# Nanobody design review: UPF0235 protein AZOSEA09540

The target is UPF0235 protein AZOSEA09540 from Pseudomonadota.

Target sequence: MDWLREAADGSLVLSLHVQPGAKKTEFVGPHGEAMKLRLAAPPVDGKANAALTVFLAAFCGVGRSAVSLLSGETSRAKRVRIEGAGSEALARLRALG

Starting nanobody, numbered sequentially along the chain: QVQLVETGGGLVQPGGSLRLSCTASGFRMWANLNYWVRQAPGKGLEWLSGIMEEKVGQSYARSVKGRFTISRDNAKNTLYLQMNSLQPDDTAVYFCVKKKRYLDKGQFDNYWGQGTQVTVSS

Co-folded model of the target and the binder:
Amino acid sequence: MDWLREAADGSLVLSLHVQPGAKKTEFVGPHGEAMKLRLAAPPVDGKANAALTVFLAAFCGVGRSAVSLLSGETSRAKRVRIEGAGSEALARLRALG
Amino acid sequence: QVQLVETGGGLVQPGGSLRLSCTASGFRMWANLNYWVRQAPGKGLEWLSGIMEEKVGQSYARSVKGRFTISRDNAKNTLYLQMNSLQPDDTAVYFCVKKKRYLDKGQFDNYWGQGTQVTVSS
Repeated sequence: MDWLREAADGSLVLSLHVQPGAKKTEFVGPHGEAMKLRLAAPPVDGKANAALTVFLAAFCGVGRSAVSLLSGETSRAKRVRIEGAGSEALARLRALG
Repeated sequence: QVQLVETGGGLVQPGGSLRLSCTASGFRMWANLNYWVRQAPGKGLEWLSGIMEEKVGQSYARSVKGRFTISRDNAKNTLYLQMNSLQPDDTAVYFCVKKKRYLDKGQFDNYWGQGTQVTVSS
């Protein structure tokens, strides 16, 4: 039941349940096997996915090119890869619960 | 030269409140990832909360969500942490941190303030 996984190549894989249309982007908390995230973006796939990428890159302290969507481009259930996130970013992700 | 200076710590009774301030020079807080961490006696660093560029968002560790509020005053280039419902377990040195934004490859040296002591005791 871990929404956060370290892959064999050292990248991180996040399983997210994304709820667009919020006033603020924030992690809500574990939601089943995913982490629920409210996203301050309209529920339009291109805009929502871009806002998610910006938020995760900033949270982890990596460039936007280091964040990629593995699955769920048109779904609220998304899997996201993050490359180059160091041990500090991992600790912050773990601290979310 | 990047500098961060924390103030506002002190002694407070359980259930009390404090507001920490972190004044920055040498960079604009609104264009950076800034966060608060703490270190309790004999323990490692614990990330508490972060605030990002104006339109991006903010975040809280589960341990402080609902009790602590991060905010920023762009005109004063100052980051705040409002801490409510403080308990003895919140006793720690609190640090303000700026994430260094060199290269996308994650070569990061964060900038730290000197820390401010918060003591919660009856």

All structures and binding outcomes here are computed predictions, and none has been measured.

1. Our model estimates that Lys55Leu with Phe108Trp diminishes binding relative to the starting nanobody. In the binder's CDR2 loop, Lys55 has no steady partner, whereas leucine rests against target Val54. In CDR3, Phe108 lies against target Gly61, but tryptophan gives up that contact and only grazes target Glu88. The larger ring may cost more than the leucine gains, though the pair does not separate their effects.

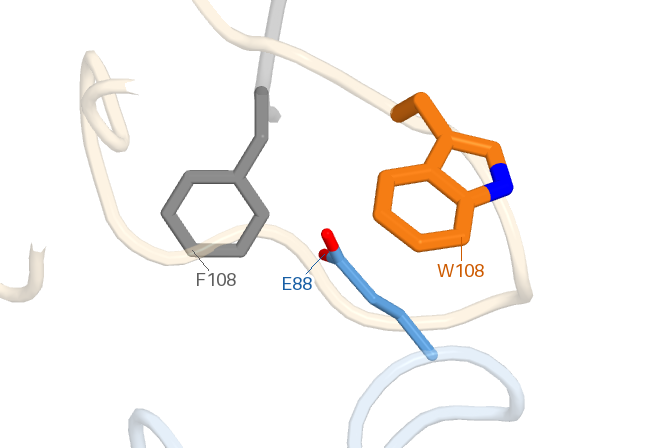
Phe108Trp near target Glu88, with the old side chain gray, the new one orange and the target blue. Each close-up shows one of several predicted models, with close polar atoms joined by dashes; a bond that most other predictions lack is treated as absent in the text.

2. The model suggests that Met52Ile with Gly57Met leaves affinity far lower than before. Binder Met52, in CDR2, covers a hydrophobic helical patch of target Phe55, Ala58 and Phe59, while Gly57 just brushes target Thr25 and Phe55. The mutant cannot be placed reliably. Branched isoleucine may fit the patch less well than flexible methionine, or position 57 may lack room for a long side chain.

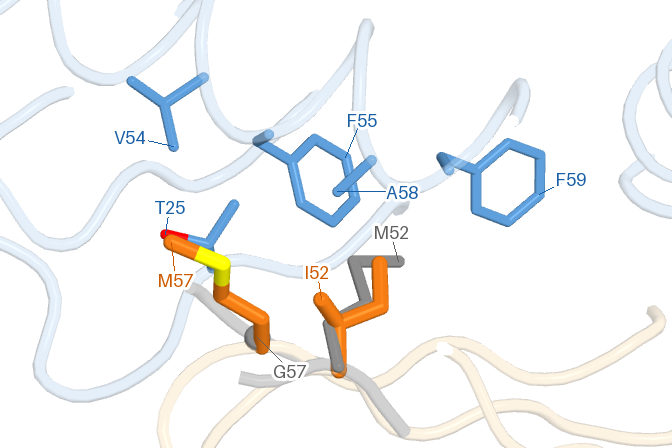
Met52Ile and Gly57Met with target Thr25, Phe55, Ala58 and Phe59.

3. Glu53His with Val56Pro is predicted to underperform the best design so far by a wide margin. Within CDR2, Glu53 makes no lasting contact, but Val56 sits against target Val54 and Phe55. No dependable binding pose emerges. Proline restricts the backbone and removes its amide hydrogen, so it could distort the loop, although the histidine may also contribute.

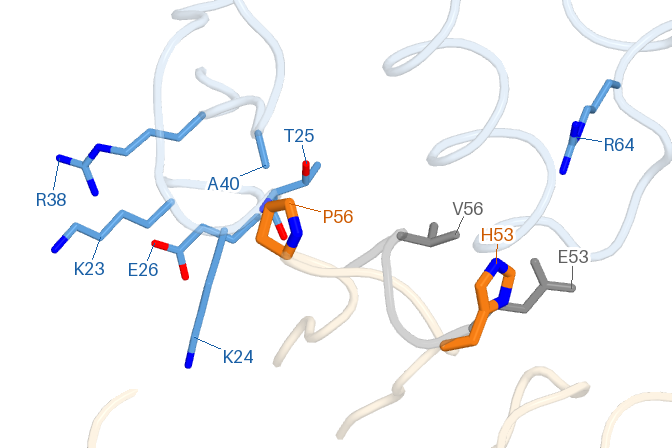
Val56Pro and Glu53His, overlaid on the earlier pose near target Lys24, Thr25 and Glu26.

4. The predicted affinity of the Met52Ile and Phe108Trp mutant sinks far below that of the best design so far. Both replacements alter existing contacts, with the target's hydrophobic patch and its Gly61 respectively, and the resulting complex is uncertain. Each has now appeared in two unfavorable pairs, which suggests, without proving, that the original side chains fit better.

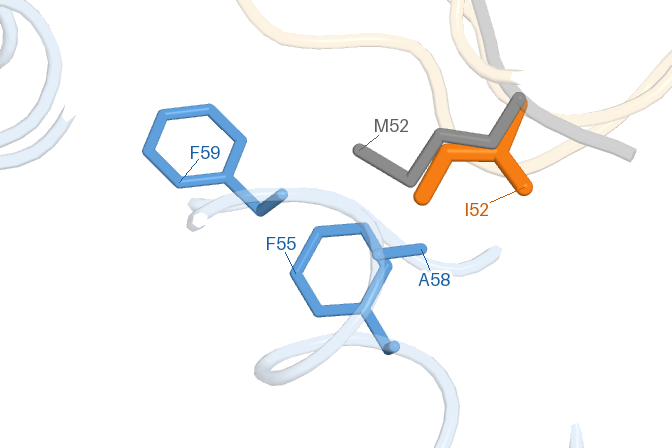
Met52Ile beside target Phe55, Ala58 and Phe59.

5. Our model estimates that Ser59Glu with Asp104Leu sharply weakens binding. Binder Ser59, in CDR2, touches target Phe59, while Asp104 in CDR3 has no regular partner. The mutant's position on the target is unresolved. One plausible cost is putting a charged carboxylate against an aromatic surface, where it would shed water without finding a polar partner.

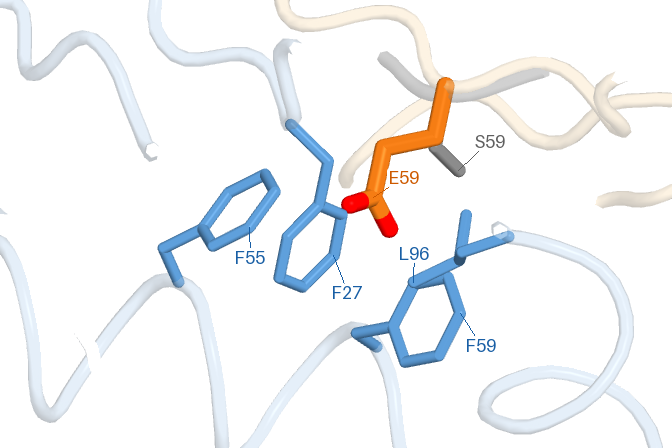
Ser59Glu, overlaid on the earlier pose near target Phe27, Phe55, Phe59 and Leu96.

6. The model suggests that Val56Asn with Asp104Pro leaves affinity much lower than before. Polar asparagine replaces a valine that meets target Val54 and Phe55, and no trustworthy pose remains. A poorer match to those nonpolar residues could explain this, but proline might also reshape CDR3.

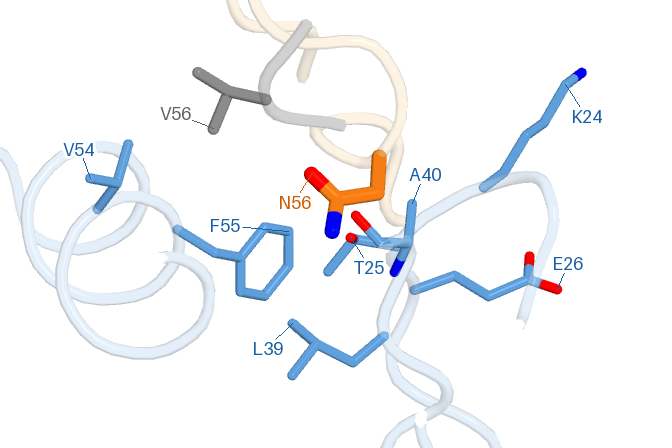
Val56Asn, overlaid on the earlier pose near target Thr25, Val54 and Phe55.

7. Leu33Tyr with Val56Asn ranks far behind the best design so far in the predictions. Binder Leu33, in CDR1, only skims target Ala58, Phe59 and Arg92. The model cannot settle on a complex, so crowding by the larger tyrosine is conjecture. Asparagine at binder position 56 is the feature shared with the previous mutant.

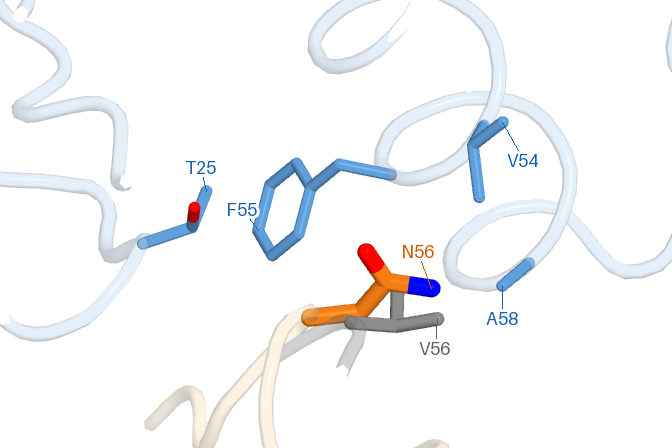
Val56Asn, overlaid on the earlier pose near target Thr25, Val54, Phe55 and Ala58.

8. With Tyr35Asn and Phe108Ile, expected affinity falls far below that of the best design so far. Tyr35 in CDR1 both lies against target Arg92 and hydrogen-bonds to it. The new contacts cannot be read reliably, but asparagine may be too short to do both jobs, and isoleucine lacks the flat ring that covers target Gly61.

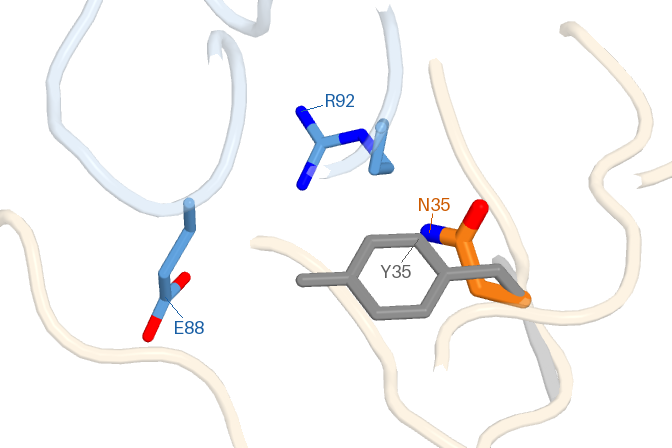
Tyr35Asn, overlaid on the earlier pose near target Glu88 and Arg92.

9. Our model estimates that Val56Asn with Asp104Glu greatly diminishes binding. Again there is no credible pose. Because Asp104Glu keeps the charge at a binder position without steady contacts, suspicion falls mainly on losing valine's hydrophobic contact with target Val54 and Phe55. Val56Asn is still untested alone.

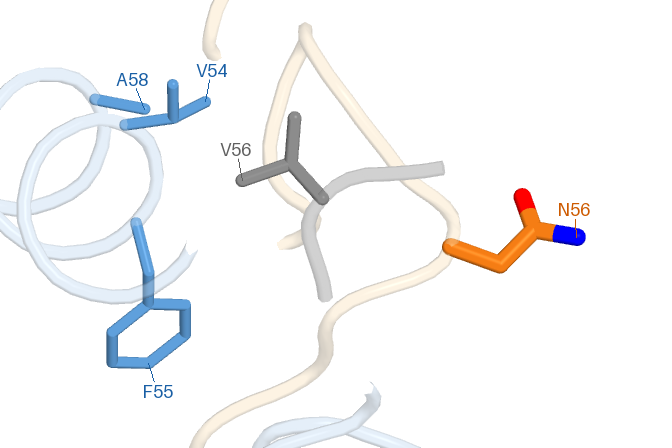
Val56Asn, overlaid on the earlier pose near target Val54, Phe55 and Ala58.

10. The model suggests that Val56Thr with Phe108Val leaves affinity far lower than before. Threonine keeps valine's branched shape but brings a hydroxyl to target Val54 and Phe55, while the CDR3 replacement removes the ring over target Gly61. The mutant has no well-defined placement, and either added polarity or lost surface could be responsible.

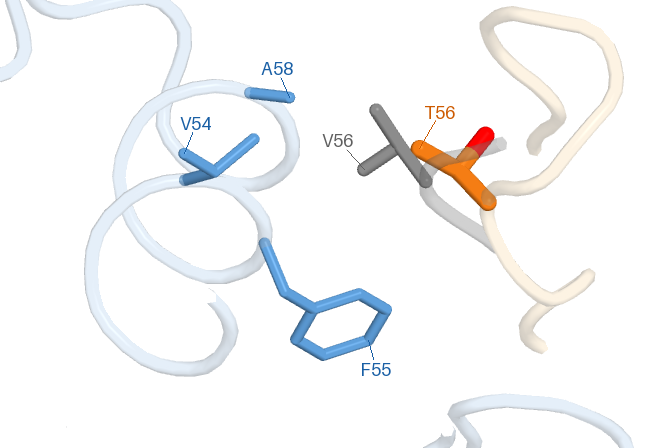
Val56Thr, overlaid on the earlier pose near target Val54, Phe55 and Ala58.

11. Tyr35Gln with Met52Tyr is computed to underperform the best design so far by a large margin. The binder loses its aromatic partner for target Arg92 and presents a rigid ring where methionine meets target Phe55, Ala58 and Phe59. The pose is unreliable. As with isoleucine, the patch may prefer methionine's flexibility, though a second replacement clouds each comparison.

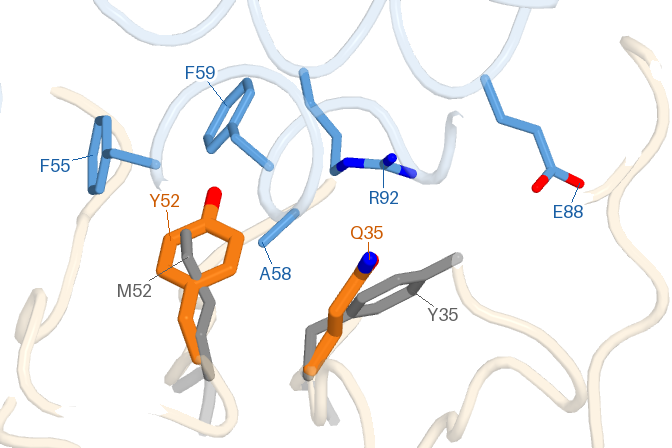
Met52Tyr and Tyr35Gln, overlaid on the earlier pose near target Phe55, Phe59 and Arg92.

12. The predicted affinity of the Lys55Leu and Tyr102Asn mutant rises far above that of the best design so far, and both replacements are carried forward. The pose shifts. Where lysine had no steady contact, binder Leu55 nestles among target Thr25, Ala51, Val54 and Phe55, and its backbone hydrogen-bonds to that threonine. Binder Glu54 now meets target Val54 and Ala58, binder Val56 exchanges target Phe55 for Lys24, and binder Ser59 leaves target Phe59. Position 102 in CDR3 has no steady contact before or after. Leucine suits this largely nonpolar surface, but it was also present in the first mutant, so its value appears to depend on the accompanying replacement. The contacts do not explain what Asn102 contributes.

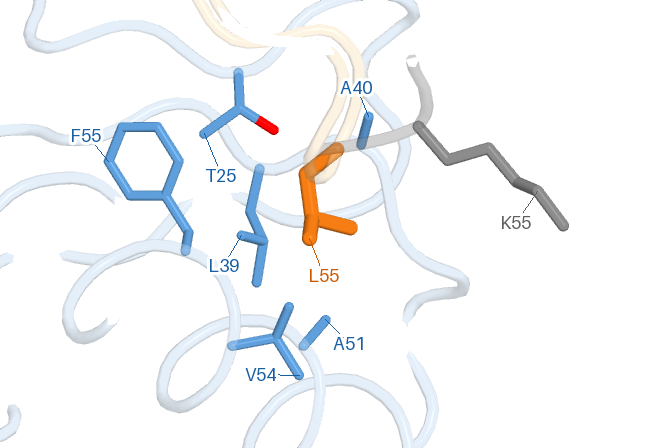
Lys55Leu with target Thr25, Ala51, Val54 and Phe55.

13. Our model estimates that adding Gly57Asn and Phe108Ser to this new design strongly diminishes binding. Beforehand, binder Gly57 lightly touches target Thr25 and Phe55, and binder Phe108 only grazes target Gly61. Afterwards no pose is convincing. Such faint contacts explain little, although asparagine could be too large or polar for the gap.

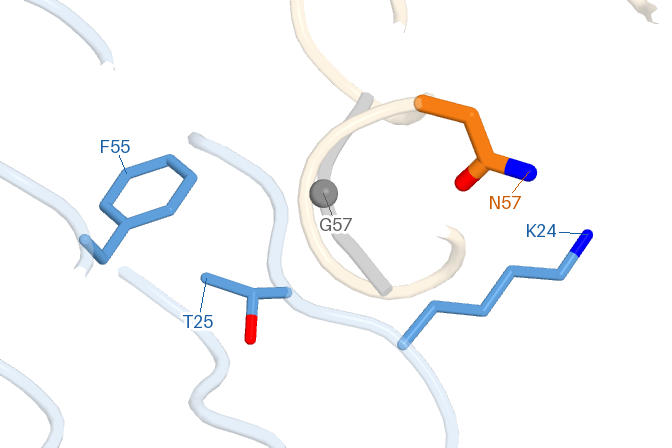
Gly57Asn, overlaid on the earlier pose near target Lys24, Thr25 and Phe55.

14. The model suggests that Glu54Met with Leu55Met leaves affinity much lower than before. These replacements alter the binder's newly gained contacts around target Thr25, Ala51, Val54, Phe55 and Ala58, and the complex becomes uncertain. Hydrophobicity alone seems insufficient: leucine's shape, glutamate's charge or both may matter.

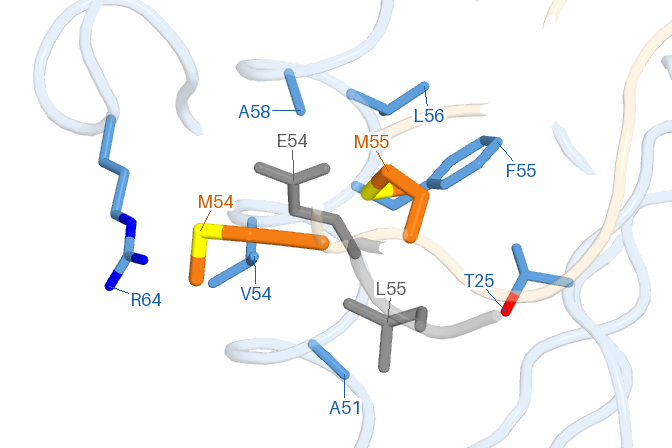
Leu55Met and Glu54Met, overlaid on the earlier pose near target Thr25, Ala51, Val54 and Ala58.

15. Leu55Phe with Val56Ile stands far below the best design so far in predicted binding. The binder's new Phe55 keeps none of leucine's packing or hydrogen bonds. Its Ile56 reaches target Phe55 and still hydrogen-bonds to Thr25, but loses valine's contact with target Lys24. Binder Glu54 also leaves target Val54 and Ala58, and framework Arg62 leaves target Gly97. The added bulk probably keeps CDR2 from seating as before.

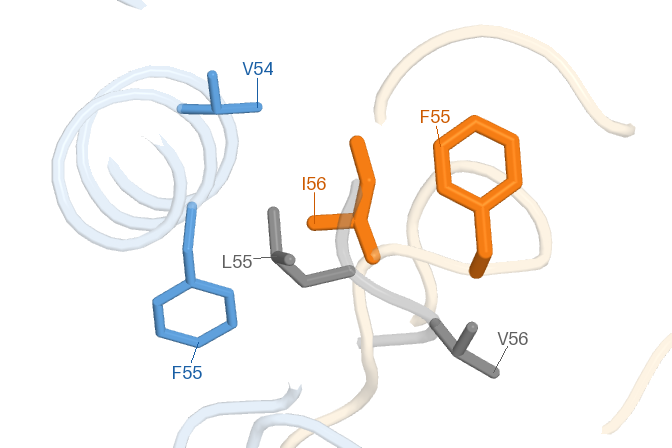
Leu55Phe and Val56Ile near target Val54 and Phe55, with the old binder overlaid on the new pose.

16. With Val56Leu and Gly57Asn, modelled affinity drops far below that of the best design so far. Binder Val56 rests on target Lys24 and shares a backbone hydrogen bond with target Thr25. The mutant cannot be positioned with confidence. Enlarging two neighboring residues may disturb that close backbone approach.

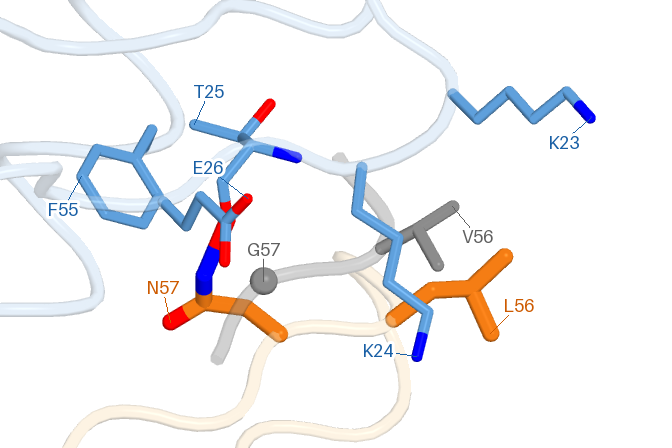
Val56Leu and Gly57Asn with target Lys24, Thr25, Glu26 and Phe55.

17. Our model estimates that Gly57Ala with Gln58Ile boosts binding, and both CDR2 replacements are kept. Alanine turns glycine's glancing contact with target Thr25 and Phe55 into real packing, while isoleucine preserves glutamine's backbone hydrogen bond with that threonine. The gain comes even though binder Glu54 leaves target Val54 and Ala58, and binder Leu55 loses its backbone-to-backbone bond with target Thr25. A methyl group filling a small gap is a plausible cause, but isoleucine's preference for an extended backbone could also help.

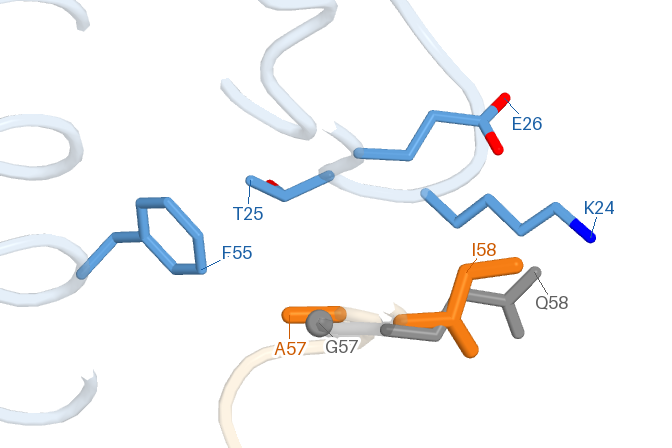
Gln58Ile and Gly57Ala with target Lys24, Thr25, Glu26 and Phe55.

18. The model suggests that Leu33Val with Ala57Tyr leaves affinity far lower than that of the best design so far. Binder Leu33 hardly reaches target Ala58, whereas Ala57 fits against target Thr25 and Phe55. No reliable complex results. Tyrosine probably overfills this space, consistent with the methionine and asparagine mutants at position 57, although the CDR1 replacement may share the blame.

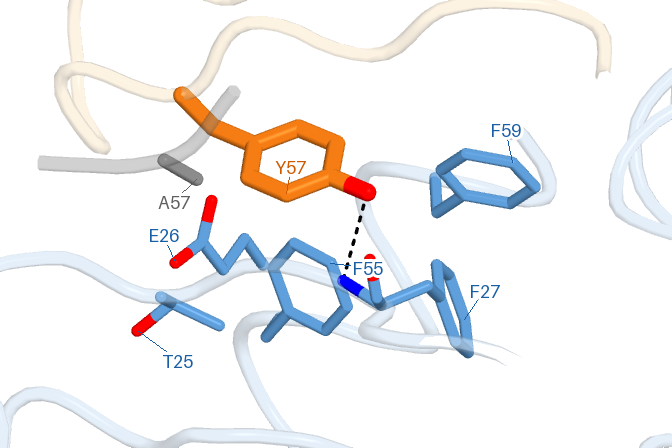
Ala57Tyr with target Thr25, Phe27, Phe55 and Phe59.

The best design overall carries Lys55Leu, Gly57Ala, Gln58Ile and Tyr102Asn. It is predicted to bind far better than the starting nanobody, with a confidently modelled interface.

Final sequence: QVQLVETGGGLVQPGGSLRLSCTASGFRMWANLNYWVRQAPGKGLEWLSGIMEELVAISYARSVKGRFTISRDNAKNTLYLQMNSLQPDDTAVYFCVKKKRNLDKGQFDNYWGQGTQVTVSS

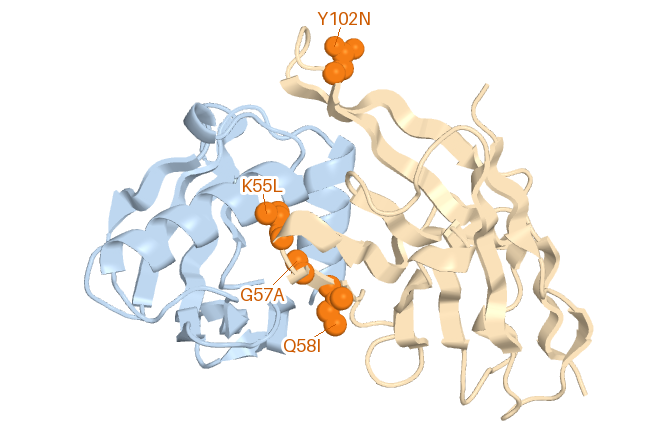
The final complex, with the target pale blue, the binder pale orange and side chains that differ from the start as orange spheres.

The predictions favor a binder that covers the target's nonpolar helical surface and pairs its backbone with the neighboring strand. On the helices, framework Trp47 spreads its ring across target Phe59, Arg92, Ala95 and Leu96, flexible binder Met52 covers target Phe55, Ala58 and Phe59, and binder Leu55 retains contact with target Val54. Along the strand, the binder's branched, nonpolar Val56 and Ile58 form backbone hydrogen bonds with target Thr25. Between them, small Ala57 fits against target Thr25 and Phe55.

Around this core, the predictions favor keeping the binder's Lys65, which hydrogen-bonds to the backbone of target Phe27 and Val28, and its Lys99, which forms a salt bridge with target Glu88 despite the like charge of nearby target Arg92. Binder Ala61 and Arg62 hold the region of target Ala95 and Gly97, and the ring of binder Phe108 covers target Gly61.

On the binder, they argue against side chains larger than alanine at 57, polar residues, proline or added bulk at 56, methionine or phenylalanine at 55, and glutamate at 59. Every mutant replacing binder Tyr35, Met52 or Phe108 also fares worse. All replacements come in pairs, so these preferences for individual positions remain inferences, and Leu55 is best kept together with Asn102.